The surface this binder covers is a patch of beta strands bearing aromatic and aliphatic side chains, bordered by a short helix, some polar loops and a stretch near the N terminus. It belongs to a cellulase-like protein from Rhodobacterales, and the sequence here may be just one domain of it.

Target: MILRCGLALVLMASAAFAQQAATEATGAQLRGVDRINGETFEIIVPKGQTAKLDRISIRLNACRYPVGNPSGDAFASLEVRDIDSGAFIFSGWMIASSPALSAMDHPRYDIWVMRCTTS

The starting design, a helical minibinder of 65 residues: QERISAEAAAKAAKKYPELVRIAQMISGYMPGYEGFLERVLRAILDDEDPDKIREDIREALKSPQ

Structure prediction before any mutation:
């Protein structure tokens, strides 16, 4: 009896968490470091657009944030390419609250998402 | 395979709240990963190495395009 209620609760709780998770944004604010000169910088990329940084391109496919809390966290789907070769440097999701999980591997630049932009 | 009870899921979330929070978001945000939360919860309850769970999370985040 209690076990059946608990099993159903776990299933519904998982679905409820997923349903409350995200709202799609119109862009993202990224932050980066140039490890050669120590400078930090900011880049704002609209959804579906590409920014250039030196010899790399940064495309934002999506940015999602918690429903009702656009500054709470940010999930950004990014494609980062070497402009000269066209090869991917990074392709996947970055999470603002856990930037180390999706670290970009580049000899000069580190880039991560700070927040989604809503307009 | 048996579903995880609410009590067991809460126990896993108390043990590794960051891993569960991230797994919840992956399951909700990333198409094709709807079962990822349950997999992480089972790994925690089976006392699997949290570093391996963290690596599984990193792999999920490197989704194909």
């Amino acid at each position: 009896m209690i076990l059946r209620c608990g099993l159903a609760l776990v299933l519904m709780a998982s679905a409820a968490f997923a349903q409350q998770a995200a709202t799609e944004a119109t862009g993202a604010q990224l932050r980066g470091v140039d490890r050669i000169n120590g400078e930090t910088f900011e880049i704002i990329v609209p959804k579906g657009q590409t920014a250039k940084l030196d010899r790399i391109s940064i495309r934002l496919n999506a940015c999602r944030y918690p429903v009702g809390n656009p500054s709470g966290d940010a999930f950004a789907s990014l494609e980062v390419r070497d402009i000269d070769s066209g090869a991917f440097i990074f392709s996947g999701w970055m999470i603002a609250s856990s930037p180390a999980l999706s670290a970009m591997d580049h000899p000069r630049y580190d880039i991560w998402v700070m927040r989604c932009t809503t307009s | 395979q048996e579903r995880i009870s609410a009590e067991a899921a809460a126990k896993a979330a108390k043990k590794y709240p960051e891993l569960v929070r991230i797994a919840q978001m992956i399951s909700g945000y990333m198409p094709g990963y709807e079962g990822f939360l349950e997999r992480v919860l089972r790994a925690i309850l089976d006392d699997e190495d949290p570093d391996k769970i963290r690596e599984d999370i990193r792999e999920a985040l490197k989704s194909p395009q």

However plausible they look, all structures and binding effects here are computed, not measured. In each round, a script makes one or more substitutions in the best binder so far, the incumbent.

What does R21H do to a charged contact? In helix 2, the binder's R21 forms a salt bridge with target D73 and a hydrogen bond to target S97. The substitution is predicted to be neutral, and the incumbent stays. Histidine only grazes target Q20 and D73, which suggests that the arginine's polar links add little net benefit.

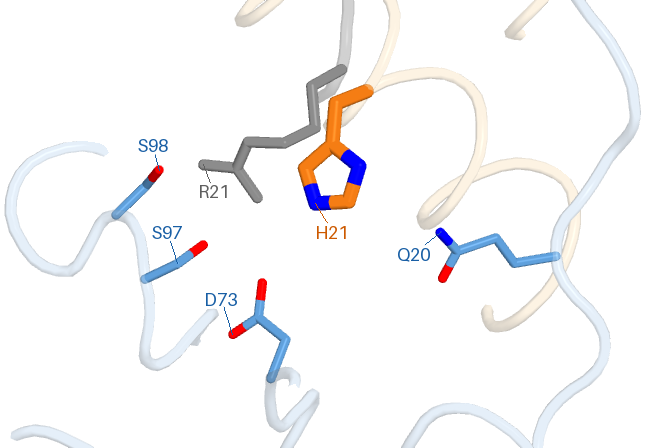
R21H near target Q20, D73, S97 and S98, with the old side chain gray, the new one orange and target residues blue. These views use one predicted model apiece and draw its polar contacts as dashes; the discussion ignores those that don't recur across predictions.

How does G28V fare, at a helix 2 glycine with no consistent target contact? Predicted binding is unchanged, so glycine remains. Valine rests against target Q20 and A21, while binder L37 and S63 pick up target F17 and S91, respectively. Extra contacts do not automatically make a better design.

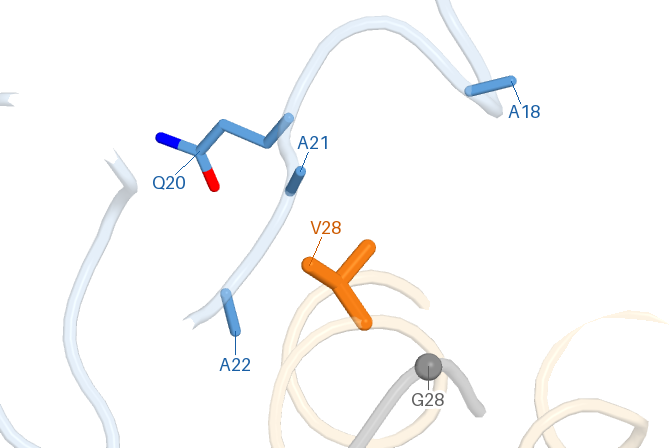
G28V beside target A18, Q20, A21 and A22.

What comes of S27A+Y29I? In helix 2, binder S27 has no regular partner, while Y29 lies against target A22, R64 and F75. The pair is predicted to be advantageous and becomes the incumbent. Alanine meets target Q19, isoleucine sits against target R64, F75 and W93, and binder M25 gains target Q20. Alanine may steady the helix, and isoleucine may fit the aromatic patch better, but neither can be credited alone.

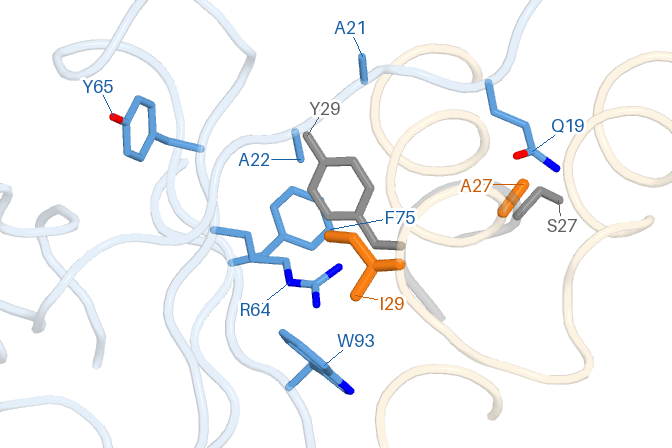
S27A+Y29I among target residues including Q19, A22, R64, F75 and W93.

Does A10M+M25L change the picture? Binder A10, in helix 1, brushes target F17, and M25, in helix 2, leans on target Q20 and F75. Predicted binding is reduced, and both substitutions are dropped. The new methionine reaches target F17, leucine keeps the old partners, and binder I57 gains target L101. These contacts do not explain the loss.

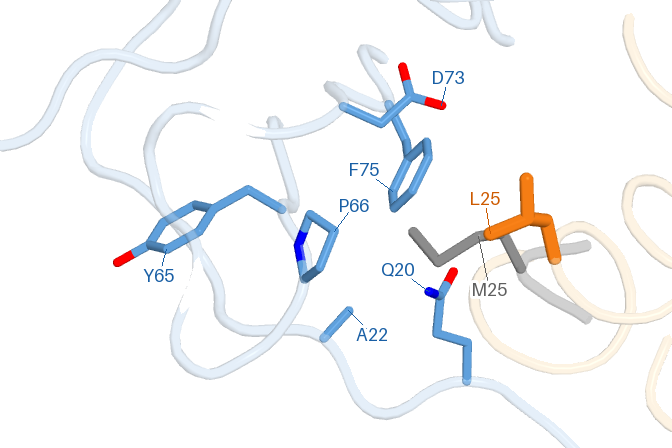
M25L with nearby target residues, including Q20, P66 and F75.

What happens with I26R, where a helix 2 isoleucine rests on target F75? This is predicted to be severely damaging, so isoleucine stays. The arginine cannot be placed reliably in the model. A likely cause is the cost of forcing a long, charged side chain into a hydrophobic spot.

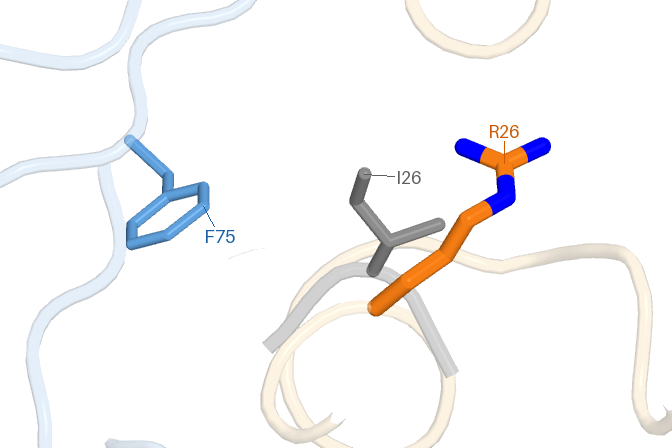
I26R next to target F75.

Does the switch of isomer in I29L matter? The binder's I29 contacts target R64, F75 and W93. Leucine is predicted to be tolerated but does not displace the incumbent. It touches target Q20, A22, R64, Y65 and F75, adding a backbone hydrogen bond with R64 while giving up W93. The site apparently accepts either aliphatic shape.

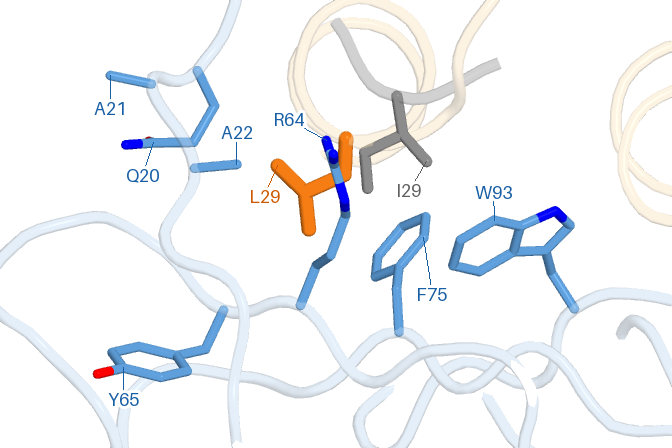
I29L amid target residues including A22, R64, Y65, F75 and W93.

What about A6I, at a helix 1 alanine that skims target S14 and F17? The predicted effect is neutral, and alanine is retained. Isoleucine finds no lasting contact, so this position probably lies outside the working interface.

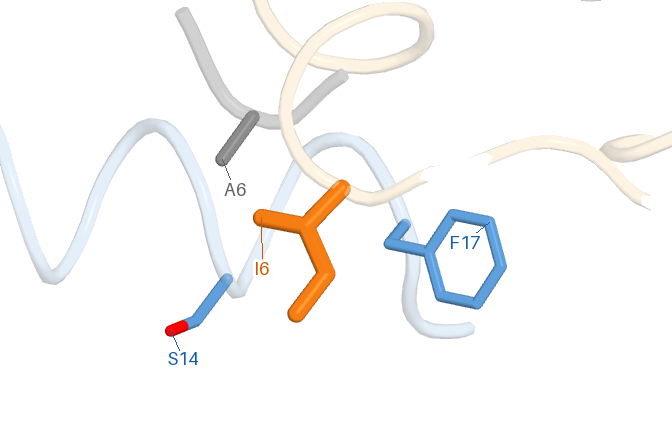
A6I near target S14 and F17.

How does helix 4 respond to I57M+R58L? Binder I57 lightly touches target L101, and binder R58 lies more fully against it. The combination is predicted to be deleterious and is discarded. No trustworthy bound arrangement emerges, so contacts cannot show which substitution is responsible.

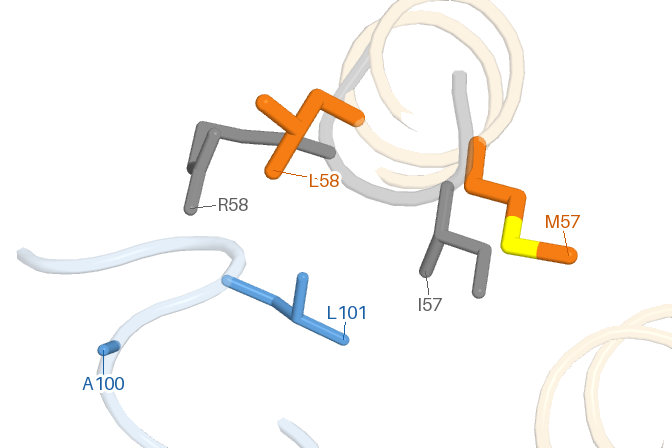
I57M+R58L beside target A100 and L101.

And M30P+R58K? Binder M30, in the loop after helix 2, rests on target W93, while binder R58 contacts target L101. Predicted binding is reduced, leaving the incumbent in place. Lysine keeps target L101, but proline loses target W93 and only grazes R64. Binder I57, S63 and Q65 gain contacts with target L101, S91 and F88, respectively. Losing the methionine's hold on the tryptophan is a plausible cause, though the lysine may share the blame.

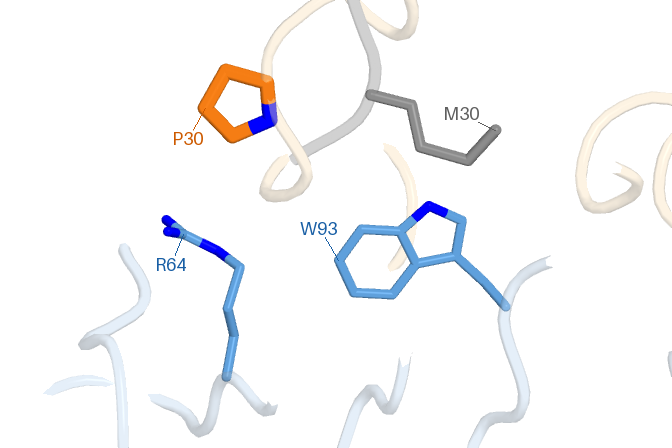
M30P with target R64 and W93.

What does A10L do, given the alanine's faint contact with target F17? It is predicted to be neutral and is not kept. Leucine touches that ring just as faintly, so the added bulk seems to go unused.

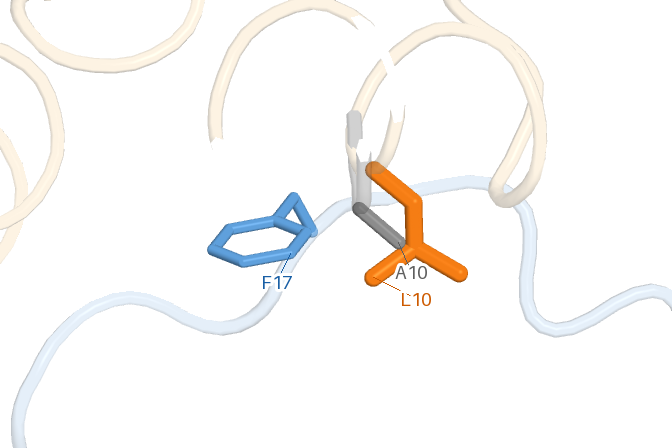
A10L next to target F17.

Does Q65N make a difference? The binder's C-terminal glutamine has glancing contacts with target N61, E79, S91 and G92. Predicted binding is unchanged, and so is the incumbent. The shorter asparagine just reaches target S91, and probably neither amide contributes much here.

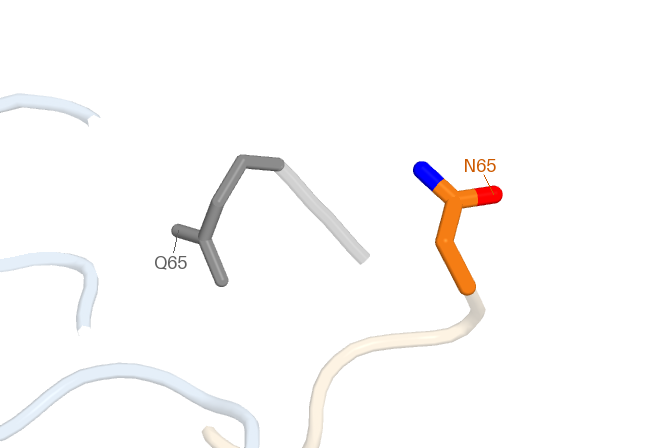
Q65N, with the old binder laid onto the new pose and no target residue close enough to draw.

What follows from I22Q, where a helix 2 isoleucine sits against target L101? The substitution is predicted to be damaging and is rejected. Glutamine still contacts target L101 and adds a hydrogen bond to target S98. That bond presumably fails to repay the cost of putting a polar amide in a greasy place.

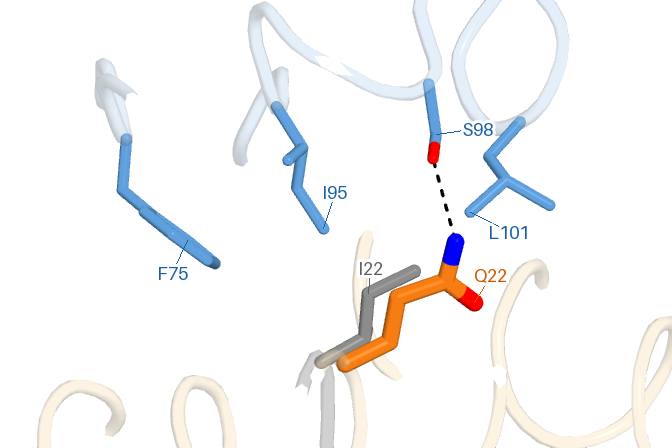
I22Q among target F75, I95, S98 and L101.

How does R54I play out, at a helix 4 arginine with no persistent target contact? It is predicted to be beneficial, and it joins S27A+Y29I in the incumbent. Isoleucine makes only marginal contact with target L101, hardly enough to explain the gain. It might extend the binder's hydrophobic face or help the helices settle together.

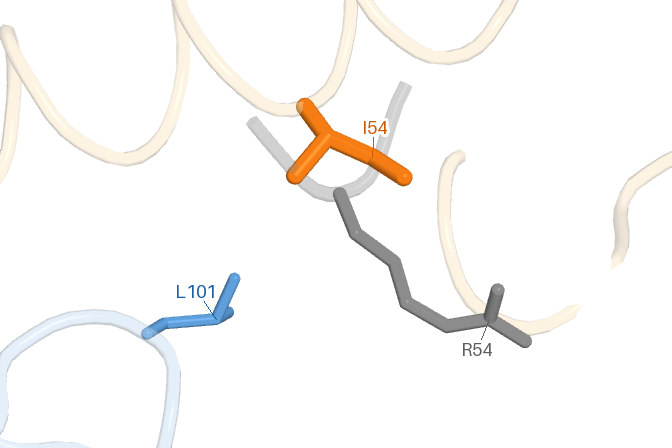
R54I near target L101.

What is the effect of M25W+K62L? Binder M25 now nestles against target Q20, P66 and F75, while K62, in helix 4, skirts target S91 and G92. Together they are predicted to be deleterious, and neither is kept. Tryptophan adds target A22 and Y65, leucine meets target F90 and S102, and binder Q24 hydrogen-bonds to the backbone of target A16. The large ring may fit awkwardly despite its reach, but its effect cannot be separated from the leucine's.

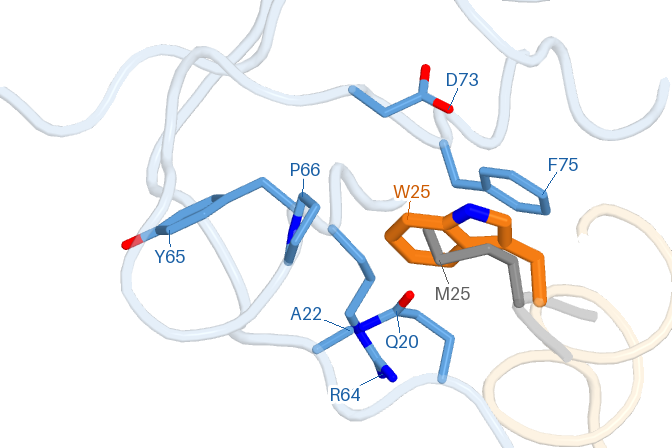
M25W surrounded by target residues including Q20, A22, Y65, P66 and F75.

What if M25K alone replaces that methionine against target Q20, P66 and F75? Predicted binding is reduced, so methionine stays. Lysine keeps target F75 and takes over binder R21's salt bridge with target D73 and hydrogen bond to target S97. The backbone hydrogen bond between binder Q24 and target Q20 also disappears. Since R21H is tolerated, the likelier cost is the weakened contact around target Q20 and P66, or a charge in a nonpolar site.

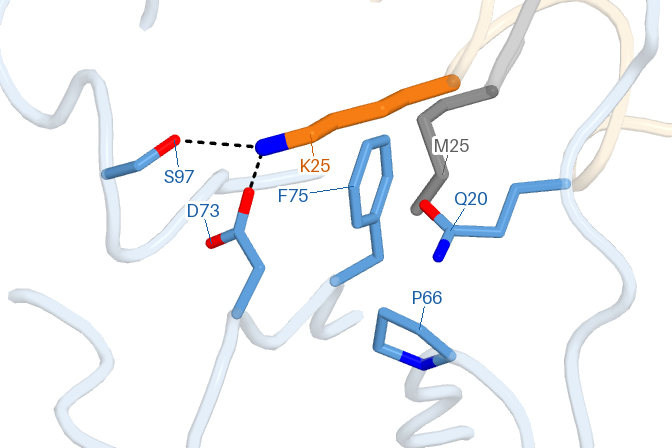
M25K with target Q20, P66, D73, F75 and S97.

Where does M25I+I29Y lead? Binder M25 has those same partners, and binder I29 touches target A22, R64, F75 and W93. The pair is predicted to be damaging and is set aside. Isoleucine contacts target F75 and I95, and the restored tyrosine trades target R64 and W93 for Y65 and P66. Binder Q24 again loses its backbone bond to target Q20. Either substitution could be unsettling the way helix 2 sits.

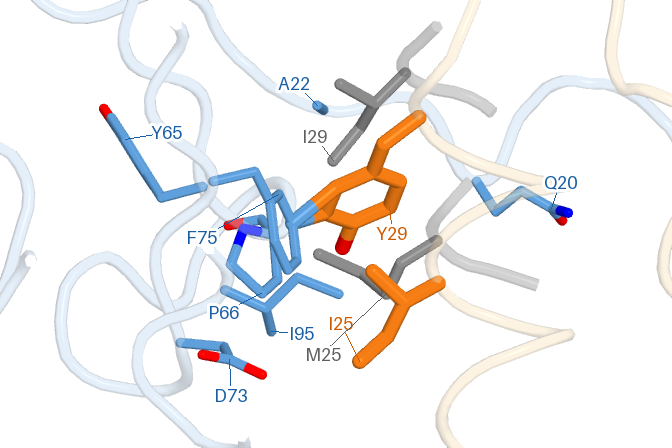
M25I+I29Y among target residues including A22, Y65, P66, F75 and I95.

What does A27Y+Q65L bring? Binder A27 lies against target Q19, and binder Q65 has no stable partner in this incumbent. Predicted binding is sharply reduced, and the pair is dropped. Tyrosine contacts target A18, and leucine brushes target R64 and W93. Binder Q24 gains a hydrogen bond to the backbone of target F17, while binder I29 loses target A22. The bulky tyrosine may shift the target's N-terminal stretch, though this round does not isolate it.

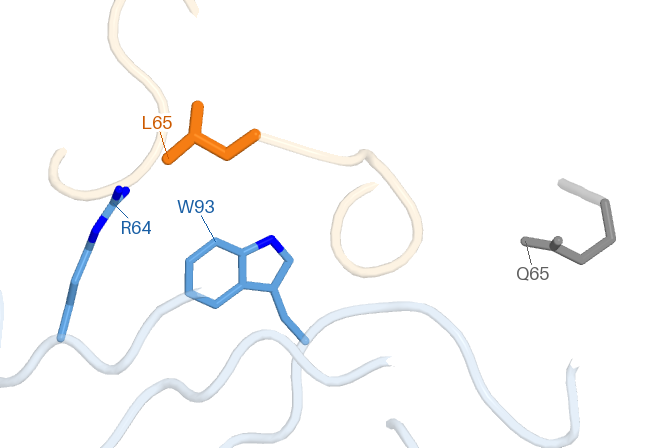
Q65L near target R64 and W93, with the old binder laid onto the new pose.

How does L61F compare? In helix 4, binder L61 contacts target I95, L101 and S102, and its backbone hydrogen-bonds to that of target W93. The substitution is predicted to be strongly deleterious, so leucine remains. Phenylalanine preserves all of this and also presses on target F75 and W93. No lost contact accounts for the drop, but the ring may be too large to sit without strain.

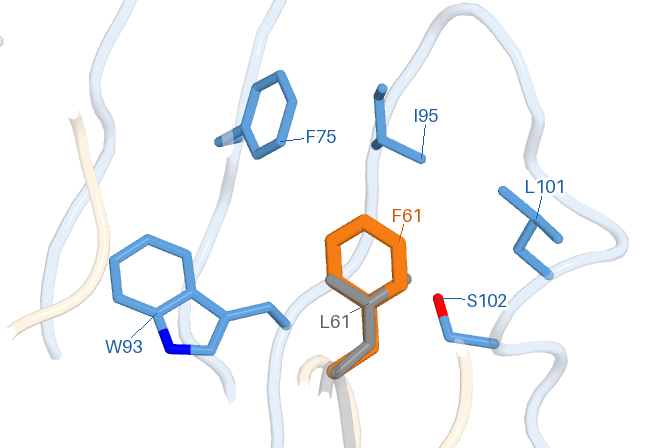
L61F amid target F75, W93, I95, L101 and S102.

What happens with L37P, where a helix 3 leucine leans on target A18? Predicted binding is greatly improved, making this the incumbent. Proline sits against target F17, as does binder E38, while binder E34 meets target Q19 and binder Q24 hydrogen-bonds to the backbone of target A16. Proline often breaks helices but can suit their first turn. Here its rigidity may shape the start of helix 3 to receive the target's N-terminal stretch.

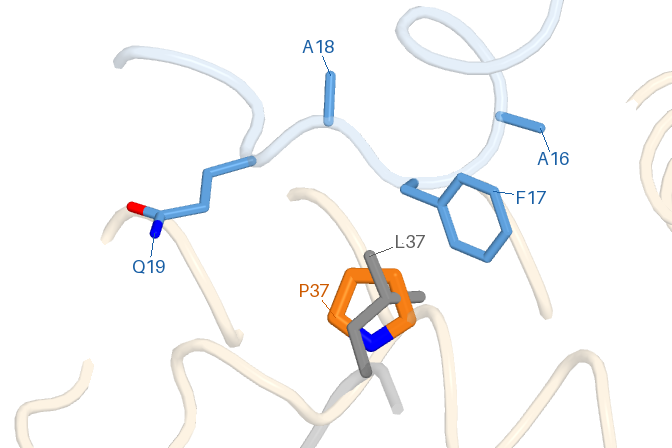
L37P beside target A16, F17, A18 and Q19.

The best design overall carries S27A+Y29I+L37P+R54I, and its predicted binding is much improved over the start, with a confidently modelled interface.

Its sequence: QERISAEAAAKAAKKYPELVRIAQMIAGIMPGYEGFPERVLRAILDDEDPDKIIEDIREALKSPQ

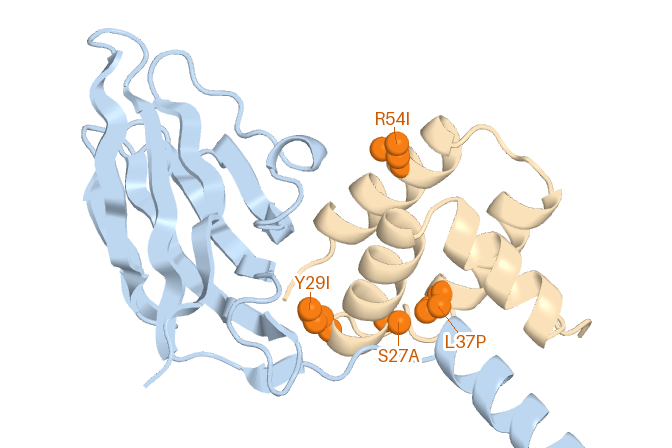
The final complex, with the target pale blue, the binder pale orange and side chains that differ from the start as orange spheres.

So what does this target want from a binder? The predictions favor moderately sized hydrophobic side chains over target F75, W93, I95 and L101. On the binder, that means isoleucine at 22 and 26, methionine at 25, isoleucine or leucine at 29, and leucine at 61, whose backbone also pairs with target W93. Isoleucine is preferred to arginine at binder position 54. Binder A27, M30 and R58 look worth keeping, although the evidence comes only from paired substitutions.

The predictions also favor a grip on the target's N-terminal stretch. Binder P37 joins I4, A9, E38 and L41 around target F17, and binder Q24 hydrogen-bonds to the nearby target backbone. Binder positions 6, 10, 21, 28 and 65 each tolerate the single substitution tried there. What the predictions discourage is charge or polarity at binder positions 22, 25 and 26, and an aromatic ring at 61, even when the change brings new contacts.